# An antibody Fv against an Enterococcus HigA antitoxin

The starting design was an antibody Fv set against helices and a connecting loop of a HigA family addiction module antitoxin from Enterococcus. All structures and effects described here are predictions from a structural model, plausible but untested by experiment.

Target sequence: MANKNGYDIEMSYVVAPGETLKEVAEELGLSHKDLAERLGITPKTISKIVNGTAPITPETALKLERVLGISSNFWNQLELNYRENLTEARVLQGTYSK

Starting design: VH: QVQLQESGPGLVKPSETLSLTCTVSGFSIGSYSWHWVRQAPGKGLEWLGVITIAGITTYNTPFTSRLTISVDTSKNQFSLKLSSVTAADTAVYYCARSDSSYIDHWGQGTLVTVSS VL: EIVLTQSPDFQSVTPKEKVTITCRASQSVDSYLHWYQQKPDQSPKLLIKHANELESGIPSRFSGSGSGTDFTLTINSLEAEDAATYYCQQHWDYPNTFGQGTKLEIK

The predicted pose of the binder on its target:
């Protein structure tokens, strides 16, 4: 399956932590609007997290632990892994393109 | 029907703490957010702050050092304490409920006068 | 802090006329702009949510439009009972803020 679509699929495979948050919320029957309200964060903030333009900050991770019962360490590690995976994918794409 | 009712003293002396309770009836406190908003006589609406069922609070900037909002789920109530009041804190105080980002229910309001 | 500026502050209006009230935000609030009506000696009441969604039970003569920074509340055929003060409110970002209000009176 090595084609232009496979190359695009690799970049799309790098999932922002906000997508993971959205999926967890869906499993719990919470819309991301409902989740944002329980977390005490704004529509601006939840929108940016979900679309990948803002991270889940350590402060938000603590709120997620309080509201969802999922450790803040999980969210913080997810952010670290995302940055590492995104950097690796960019390096791999640049090597491939050369 | 969701109904919200403010209660507390209508007169508070300067430098003391204003304390109000909002009793929610017809609905159990749930996933909604609970707000305090005030209106000085002849003036507009001023948002004070909000609390979620999980106890997470956000306060309007001028009030961060003086305002405490809390919830008591066993009594189906949430409350406001505003310390070190002055005449500028004289207002009608509303409790309110929001869903997502808009307030869908308001209490009747209670006038609190700060006077010697 | 996002400042909401309403226009006009006050308007004396004739029944059956079309009335337009504007709300301008100091920065984008997307569609997170809501309208409330407050009659004398009453609590505010939600009219329009998310810029243009009419709240259940509100007469169809009320409508809202706009996005971003410029929003409009329209009363297409004013009724005497519409004499009130109208507020816009945003919850795009904290702190929540209200416009200063627009008072409508009947001529």
């Amino acid at each position: 399956m090595a084609n232009k679509n496979g190359y695009d699929i690799e970049m799309s495979y790098v999932v922002a932590p906000g997508e993971t948050l959205k999926e967890v919320a869906e499993e719990l029957g919470l819309s991301h609007k409902d989740l944002a309200e329980r977390l005490g964060i704004t529509p601006k903030t939840i929108s940016k997290i979900v679309n990948g333009t803002a991270p889940i900050t350590p402060e938000t991770a603590l709120k997620l632990e309080r509201v969802l019962g999922i450790s803040s360490n999980f969210w913080n590690q997810l952010e670290l892994n995302y940055r590492e995976n995104l950097t690796e994918a960019r390096v791999l794409q640049g090597t491939y393109s050369k | 029907q969701v109904q919200l009712q403010e209660s507390g003293p209508g007169l508070v002396k300067p430098s003391e703490t204003l304390s109000l309770t909002c009793t929610v009836s017809g609905f159990s406190i749930g996933s909604y957010s609970w707000h305090w908003v005030r209106q000085a006589p002849g003036k507009g609406l001023e948002w004070l702050g909000v609390i979620t069922i999980a106890g997470i609070t956000t306060y309007n900037t001028p009030f961060t050092s003086r305002l405490t909002i809390s919830v008591d789920t066993s009594k189906n109530q949430f409350s406001l304490k505003l310390s070190s009041v002055t005449a500028a804190d004289t207002a009608v105080y509303y409790c309110a409920r929001s869903d997502s980002s808009y307030i869908d229910h308001w209490g009747q309001g209670t006038l609190v006068t700060v006077s010697s | 802090e996002i400042v909401l500026t309403q226009s006009p502050d006050f308007q004396s209006v004739t029944p059956k006329e079309k009335v337009t009230i504007t709300c301008r935000a100091s920065q984008s609030v997307d569609s997170y702009l809501h309208w409330y009506q407050q009659k004398p000696d009453q609590s505010p009441k939600l009219l329009i949510k998310h810029a243009n969604e009419l709240e259940s039970g509100i007469p169809s003569r009320f409508s809202g439009s706009g996005s971003g920074t410029d929003f409009t509340l329209t009363i297409n055929s004013l009724e005497a009972e519409d004499a009130a003060t109208y507020y816009c409110q945003q919850h795009w970002d904290y702190p929540n803020t209200f416009g200063q209000g627009t008072k409508l009176e009947i001529k």

Numbering runs sequentially along each chain, not by an antibody scheme. Binder residues are labelled VH or VL, and unlabelled residues belong to the target.

VH S33 and the backbone of VH S100 hydrogen-bonded to target E37, while VH D99 lay near the like charges of D34 and E37. CDR-H2 rested against L39, K63 and R66. The light chain covered I41 through K44, with VL W92 against P43 and K44 and VL D93 in a salt bridge with K44.

## CDR-H2 and the edge of CDR-L3

Trial 1 made VH T52F, at a threonine that grazed target E37, R38 and G40. The variant ranked worse than the start. It could not be placed reliably on the target, but a phenyl ring may have been too bulky for this spot.

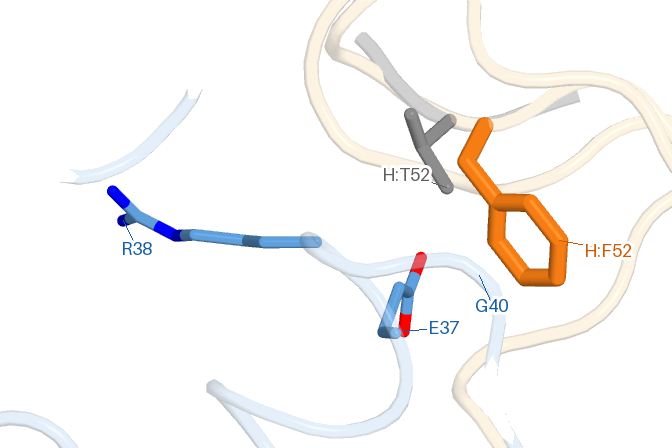
VH T52F is shown with target E37, R38 and G40, with the old side chain gray, the new one orange and target residues blue. In every panel, a dashed line is a polar contact in that particular model; the description keeps to bonds found in a majority of the models.

Trial 2 combined VH A54Q, VH I56D and VL Y94S. The alanine's backbone had hydrogen-bonded to R66, the isoleucine had lain against L39, K63 and R66, and the tyrosine had covered I41 and T42. The modelled interaction became far stronger, and this variant became the parent sequence, the base for further mutations.

VH Q54 hydrogen-bonded to R66 and the backbone of R38 while resting on L39 and K63. VH D56 formed a salt bridge with K63, despite the nearby negative charge of E59, and VL S94 only brushed T42. The new polar contacts probably helped, although this trial alone could not divide the credit.

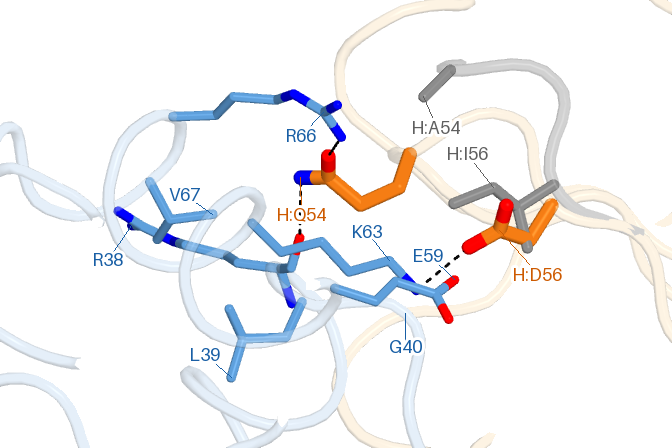
VH A54Q and VH I56D appear near target R38, L39, E59, K63 and R66, with the old binder laid onto the new pose.

Trial 3, VH D56Y, replaced the aspartate paired with K63. The result was a far poorer predicted binder. Tyrosine lay against L39, K63 and R66, but the salt bridge was gone, as was the bond from VH Q54 to the R38 backbone. Beside this basic patch, a compact negative group seemed more useful than a broad ring.

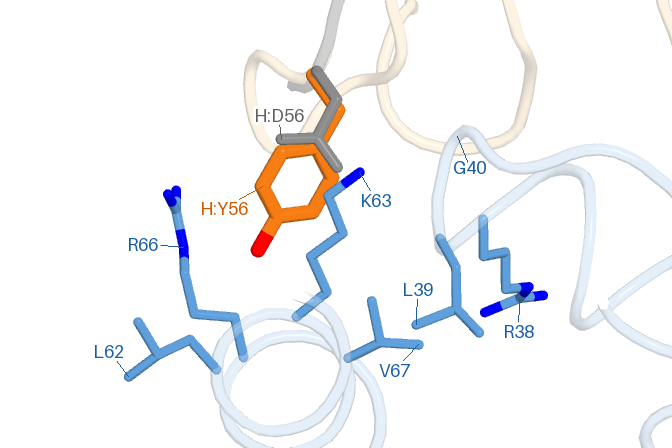
VH D56Y is drawn with target R38, L39, K63 and R66, with the old binder laid onto the new pose.

## CDR-H3, CDR-L3 and CDR-H2 around the target loop

In trial 4, VH S100G removed a serine side chain in light contact with K33, D34 and E37. The design ranked far worse. Glycine still skimmed K33 and E37, and VH Q54 lost its contact with L39. These small changes hardly explained so large a drop, though glycine may have loosened CDR-H3.

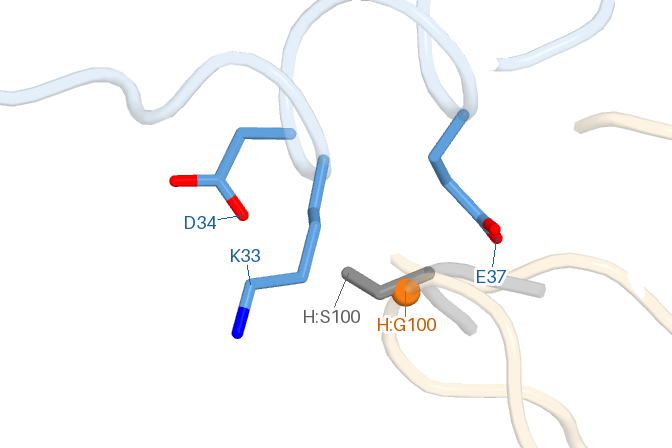
VH S100G is shown beside target K33, D34 and E37.

Trial 5 made VL S94Y, returning the starting residue to a position where serine brushed T42. The mutation was predicted to boost binding and joined the parent sequence. The ring settled against T42, and VH S101 gained hydrogen bonds to E37 and the backbone of K33. Fuller contact with the target loop may have seated CDR-H3 better as well.

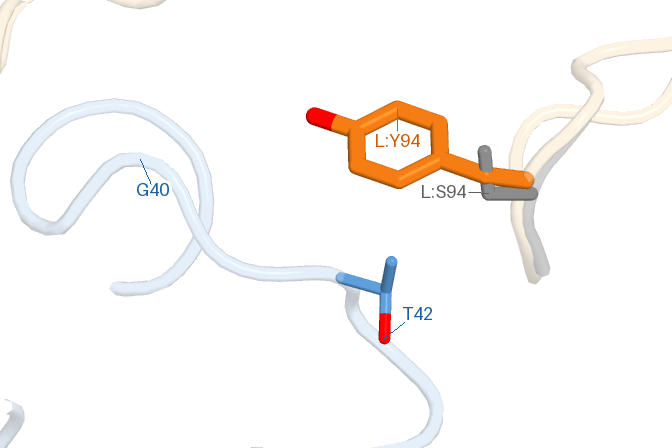
VL S94Y is shown with target G40 and T42.

Trial 6 brought together VH D56L, VH S101G and VL W92Y. The aspartate had paired with K63, and the serine had bonded to K33 and E37. The tryptophan had covered P43, K44 and S47, with a backbone-to-backbone hydrogen bond to K44. The modelled interaction became far weaker, and no dependable pose emerged. A lost charge pair, a looser loop and a smaller ring could each have contributed.

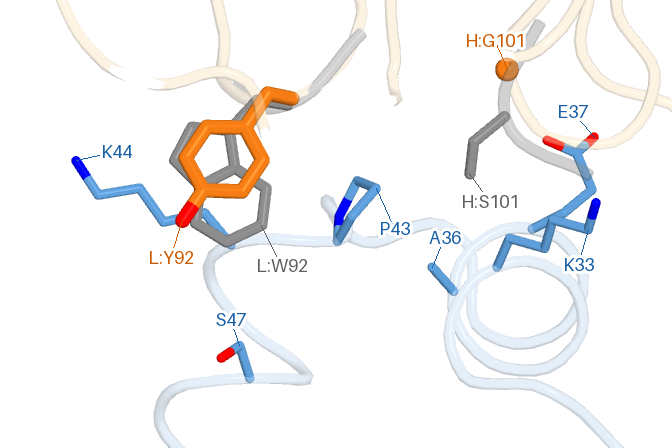
VL W92Y and VH S101G are drawn with target K33, E37, P43, K44 and S47.

Trial 7 made the reversion VH Q54A, at the glutamine that touched R38, L39, K63 and R66. This was predicted to diminish binding greatly. Alanine scarcely reached L39 and K63, and VH S101 lost both its hydrogen bonds to the target. Changed alone, the position showed the glutamine's value, which likely came from having the length and polar groups to link R38 and R66.

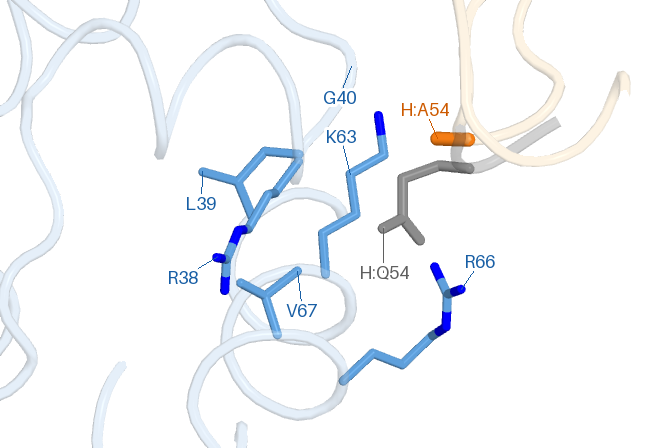
VH Q54A appears among target R38, L39, K63 and R66.

Trial 8 introduced VH S101M, where serine bonded to the K33 backbone and, through its own backbone, to E37. The variant was a better predicted binder and became the parent sequence. Methionine gave up the bond to K33, kept the one to E37, and lay across A36, E37 and P43. Covering this partly nonpolar surface apparently outweighed the lost hydrogen bond.

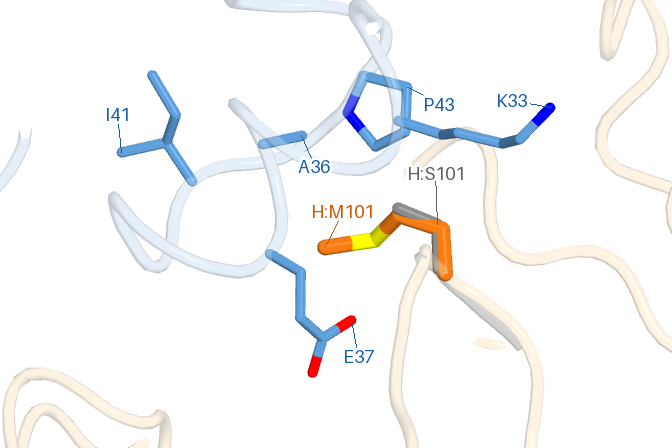
VH S101M is shown with target K33, A36, E37, I41 and P43.

## The surroundings of target K33, E37 and K44

Trial 9 made VH S98T, at a serine hydrogen-bonded to E37. It ranked about the same, and the parent sequence was retained. Threonine made the same bond, suggesting that its hydroxyl served equally well and its extra methyl group added little.

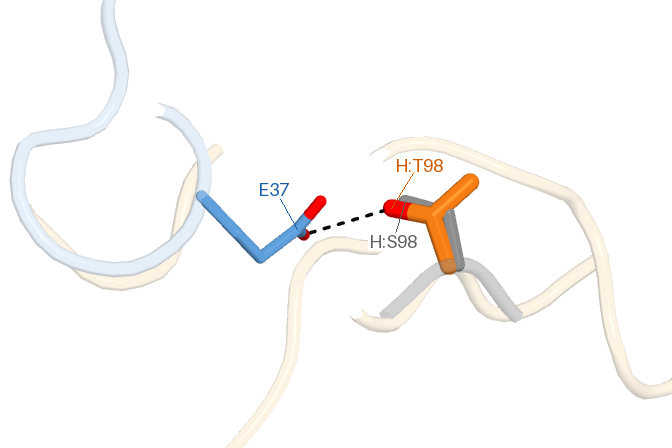
VH S98T is shown beside target E37.

In trial 10, VL D93Y replaced the aspartate that lay against K44 and paired with its charge. The variant was a far poorer predicted binder. Its placement was uncertain, but a neutral ring cannot form that salt bridge, which was a likely cause.

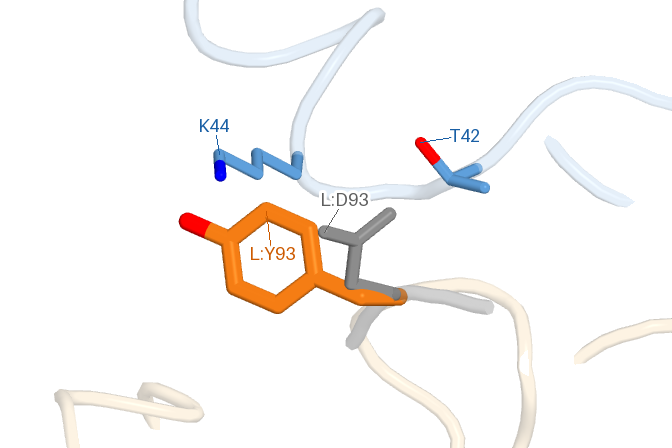
VL D93Y is drawn with target T42 and K44, with the variant laid onto the earlier design's pose.

Trial 11 combined VH S33R, VH Q54D and VL W92K. The serine had bonded to E37, the glutamine had linked R38 and R66, and the tryptophan had covered P43, K44 and S47. Together the mutations ranked far worse and left no trustworthy pose. Lysine may have been repelled by K44, aspartate may have been too short, or arginine may have crowded E37, but these effects could not be separated.

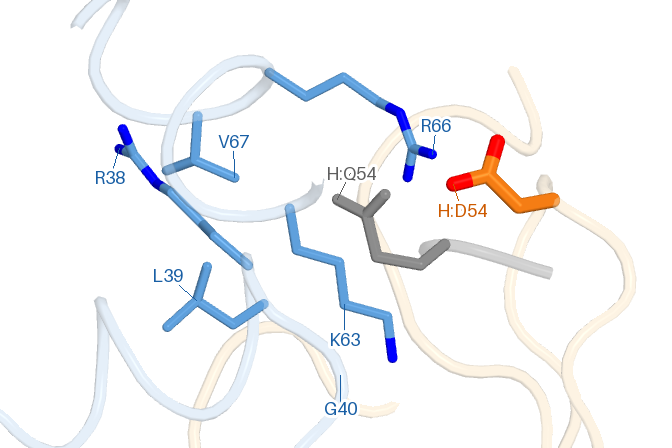
VH Q54D appears near target R38, L39, K63 and R66, with the variant laid onto the earlier design's pose.

Trial 12 made VH D99E, VL Y32T and VL H50L. The aspartate had grazed E37, the tyrosine had touched K33 and P43, and the histidine had rested on K33. The modelled interaction weakened. Glutamate remained at the fringe of E37, both new VL residues still met K33, and VL D30 gained a salt bridge with that lysine. Threonine did not reach P43, a possible cause, though none of these mutations was tested alone.

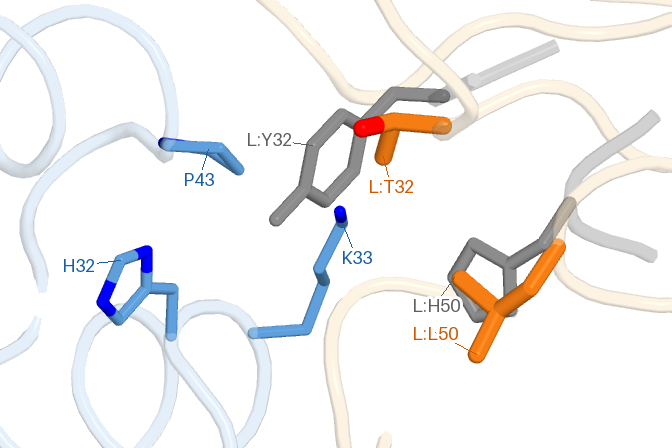
VL Y32T and VL H50L are shown with target H32, K33 and P43.

Trial 13, VH S98Y, again replaced a serine bonded to E37. The mutation was predicted to diminish binding. Tyrosine only skimmed E37, VH S33 also lost its bond to that glutamate, and VH S100 lost contacts with K33 and D34. Since threonine had been tolerated here, the ring's bulk probably disturbed the polar network.

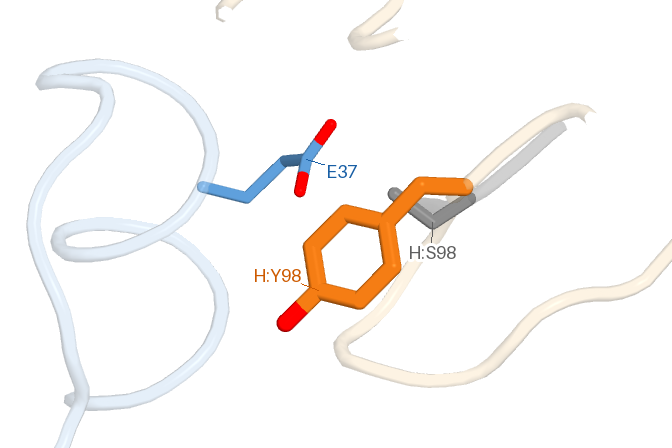
VH S98Y is shown beside target E37.

Trial 14 joined VH S33V, VH D99Y and VL W92F. The serine had bonded to E37, the aspartate had lightly touched it, and the tryptophan had spanned P43, K44 and S47. This design ranked far worse and could not be positioned with confidence. Valine lacks a hydroxyl and phenylalanine offers less surface than tryptophan, so either might have cost contacts.

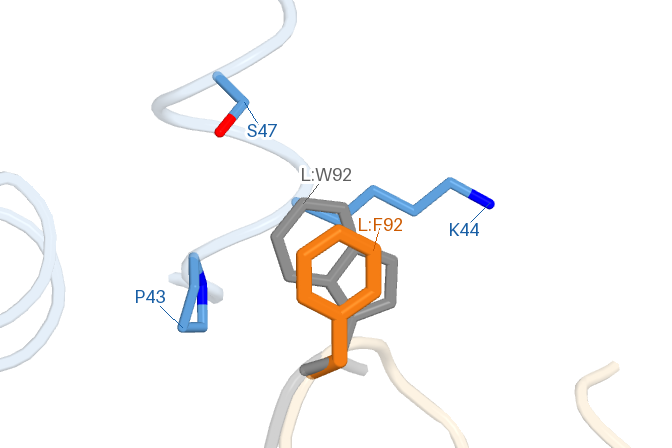
VL W92F is drawn with target P43, K44 and S47.

Trial 15 made VH D99Y alone, at the aspartate bordering E37. Predicted binding was essentially unchanged, and the parent sequence stayed. Tyrosine lay against D34, E37 and R38 and hydrogen-bonded to R38, yet these contacts brought no evident gain. The loss in trial 14 therefore probably involved one or both of the other mutations.

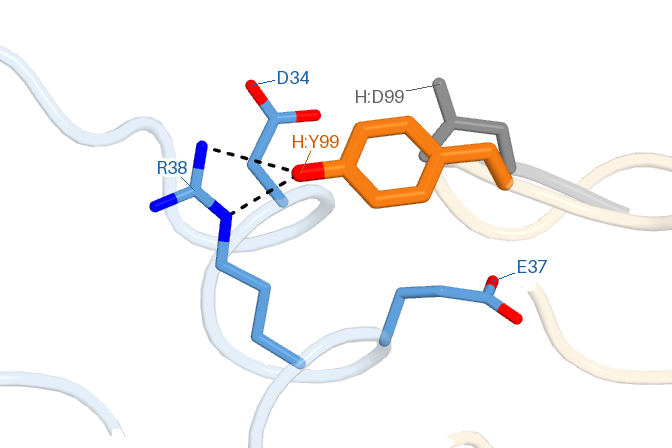
VH D99Y is shown with target D34, E37 and R38.

## The whole interface

The best design came from trial 8. It carried VH A54Q, VH I56D and VH S101M, with VL back at its starting sequence. It ranked far better than the start, and its interface was predicted with confidence.

Final design: VH: QVQLQESGPGLVKPSETLSLTCTVSGFSIGSYSWHWVRQAPGKGLEWLGVITIQGDTTYNTPFTSRLTISVDTSKNQFSLKLSSVTAADTAVYYCARSDSMYIDHWGQGTLVTVSS VL: EIVLTQSPDFQSVTPKEKVTITCRASQSVDSYLHWYQQKPDQSPKLLIKHANELESGIPSRFSGSGSGTDFTLTINSLEAEDAATYYCQQHWDYPNTFGQGTKLEIK

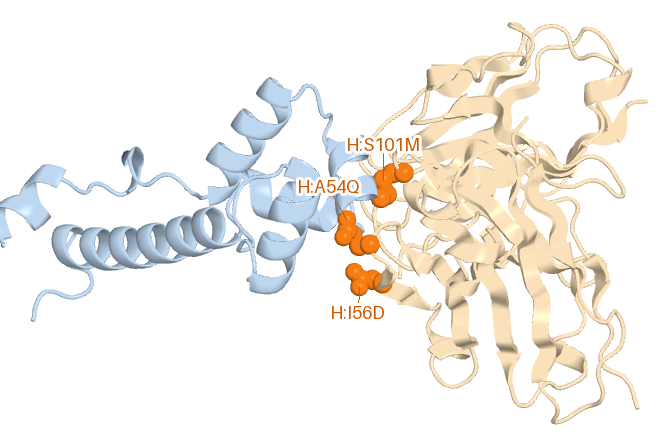
The final complex is shown with the target pale blue, the binder pale orange and the side chains that differ from the start as orange spheres.

Against this target, the predictions favored glutamine at VH 54 to link R38 and R66, and aspartates at VH 56 and VL 93 to pair with K63 and K44. They preferred methionine to serine at VH 101, over A36 and P43, and tyrosine to serine at VL 94, against T42. Near D34 and E37, they favored small hydroxyl side chains: serine or threonine at VH 98 and serine at VH 100. VH S33 and VL W92 also appeared worth keeping, although they were changed only in combinations.

The predictions disfavored alanine at VH 54, glycine at VH 100, and the aromatic rings tried at VH 52, VH 56, VH 98 and VL 93. VH 99 tolerated tyrosine, but a ring was a poor exchange wherever it displaced a salt bridge or a hydrogen bond to E37.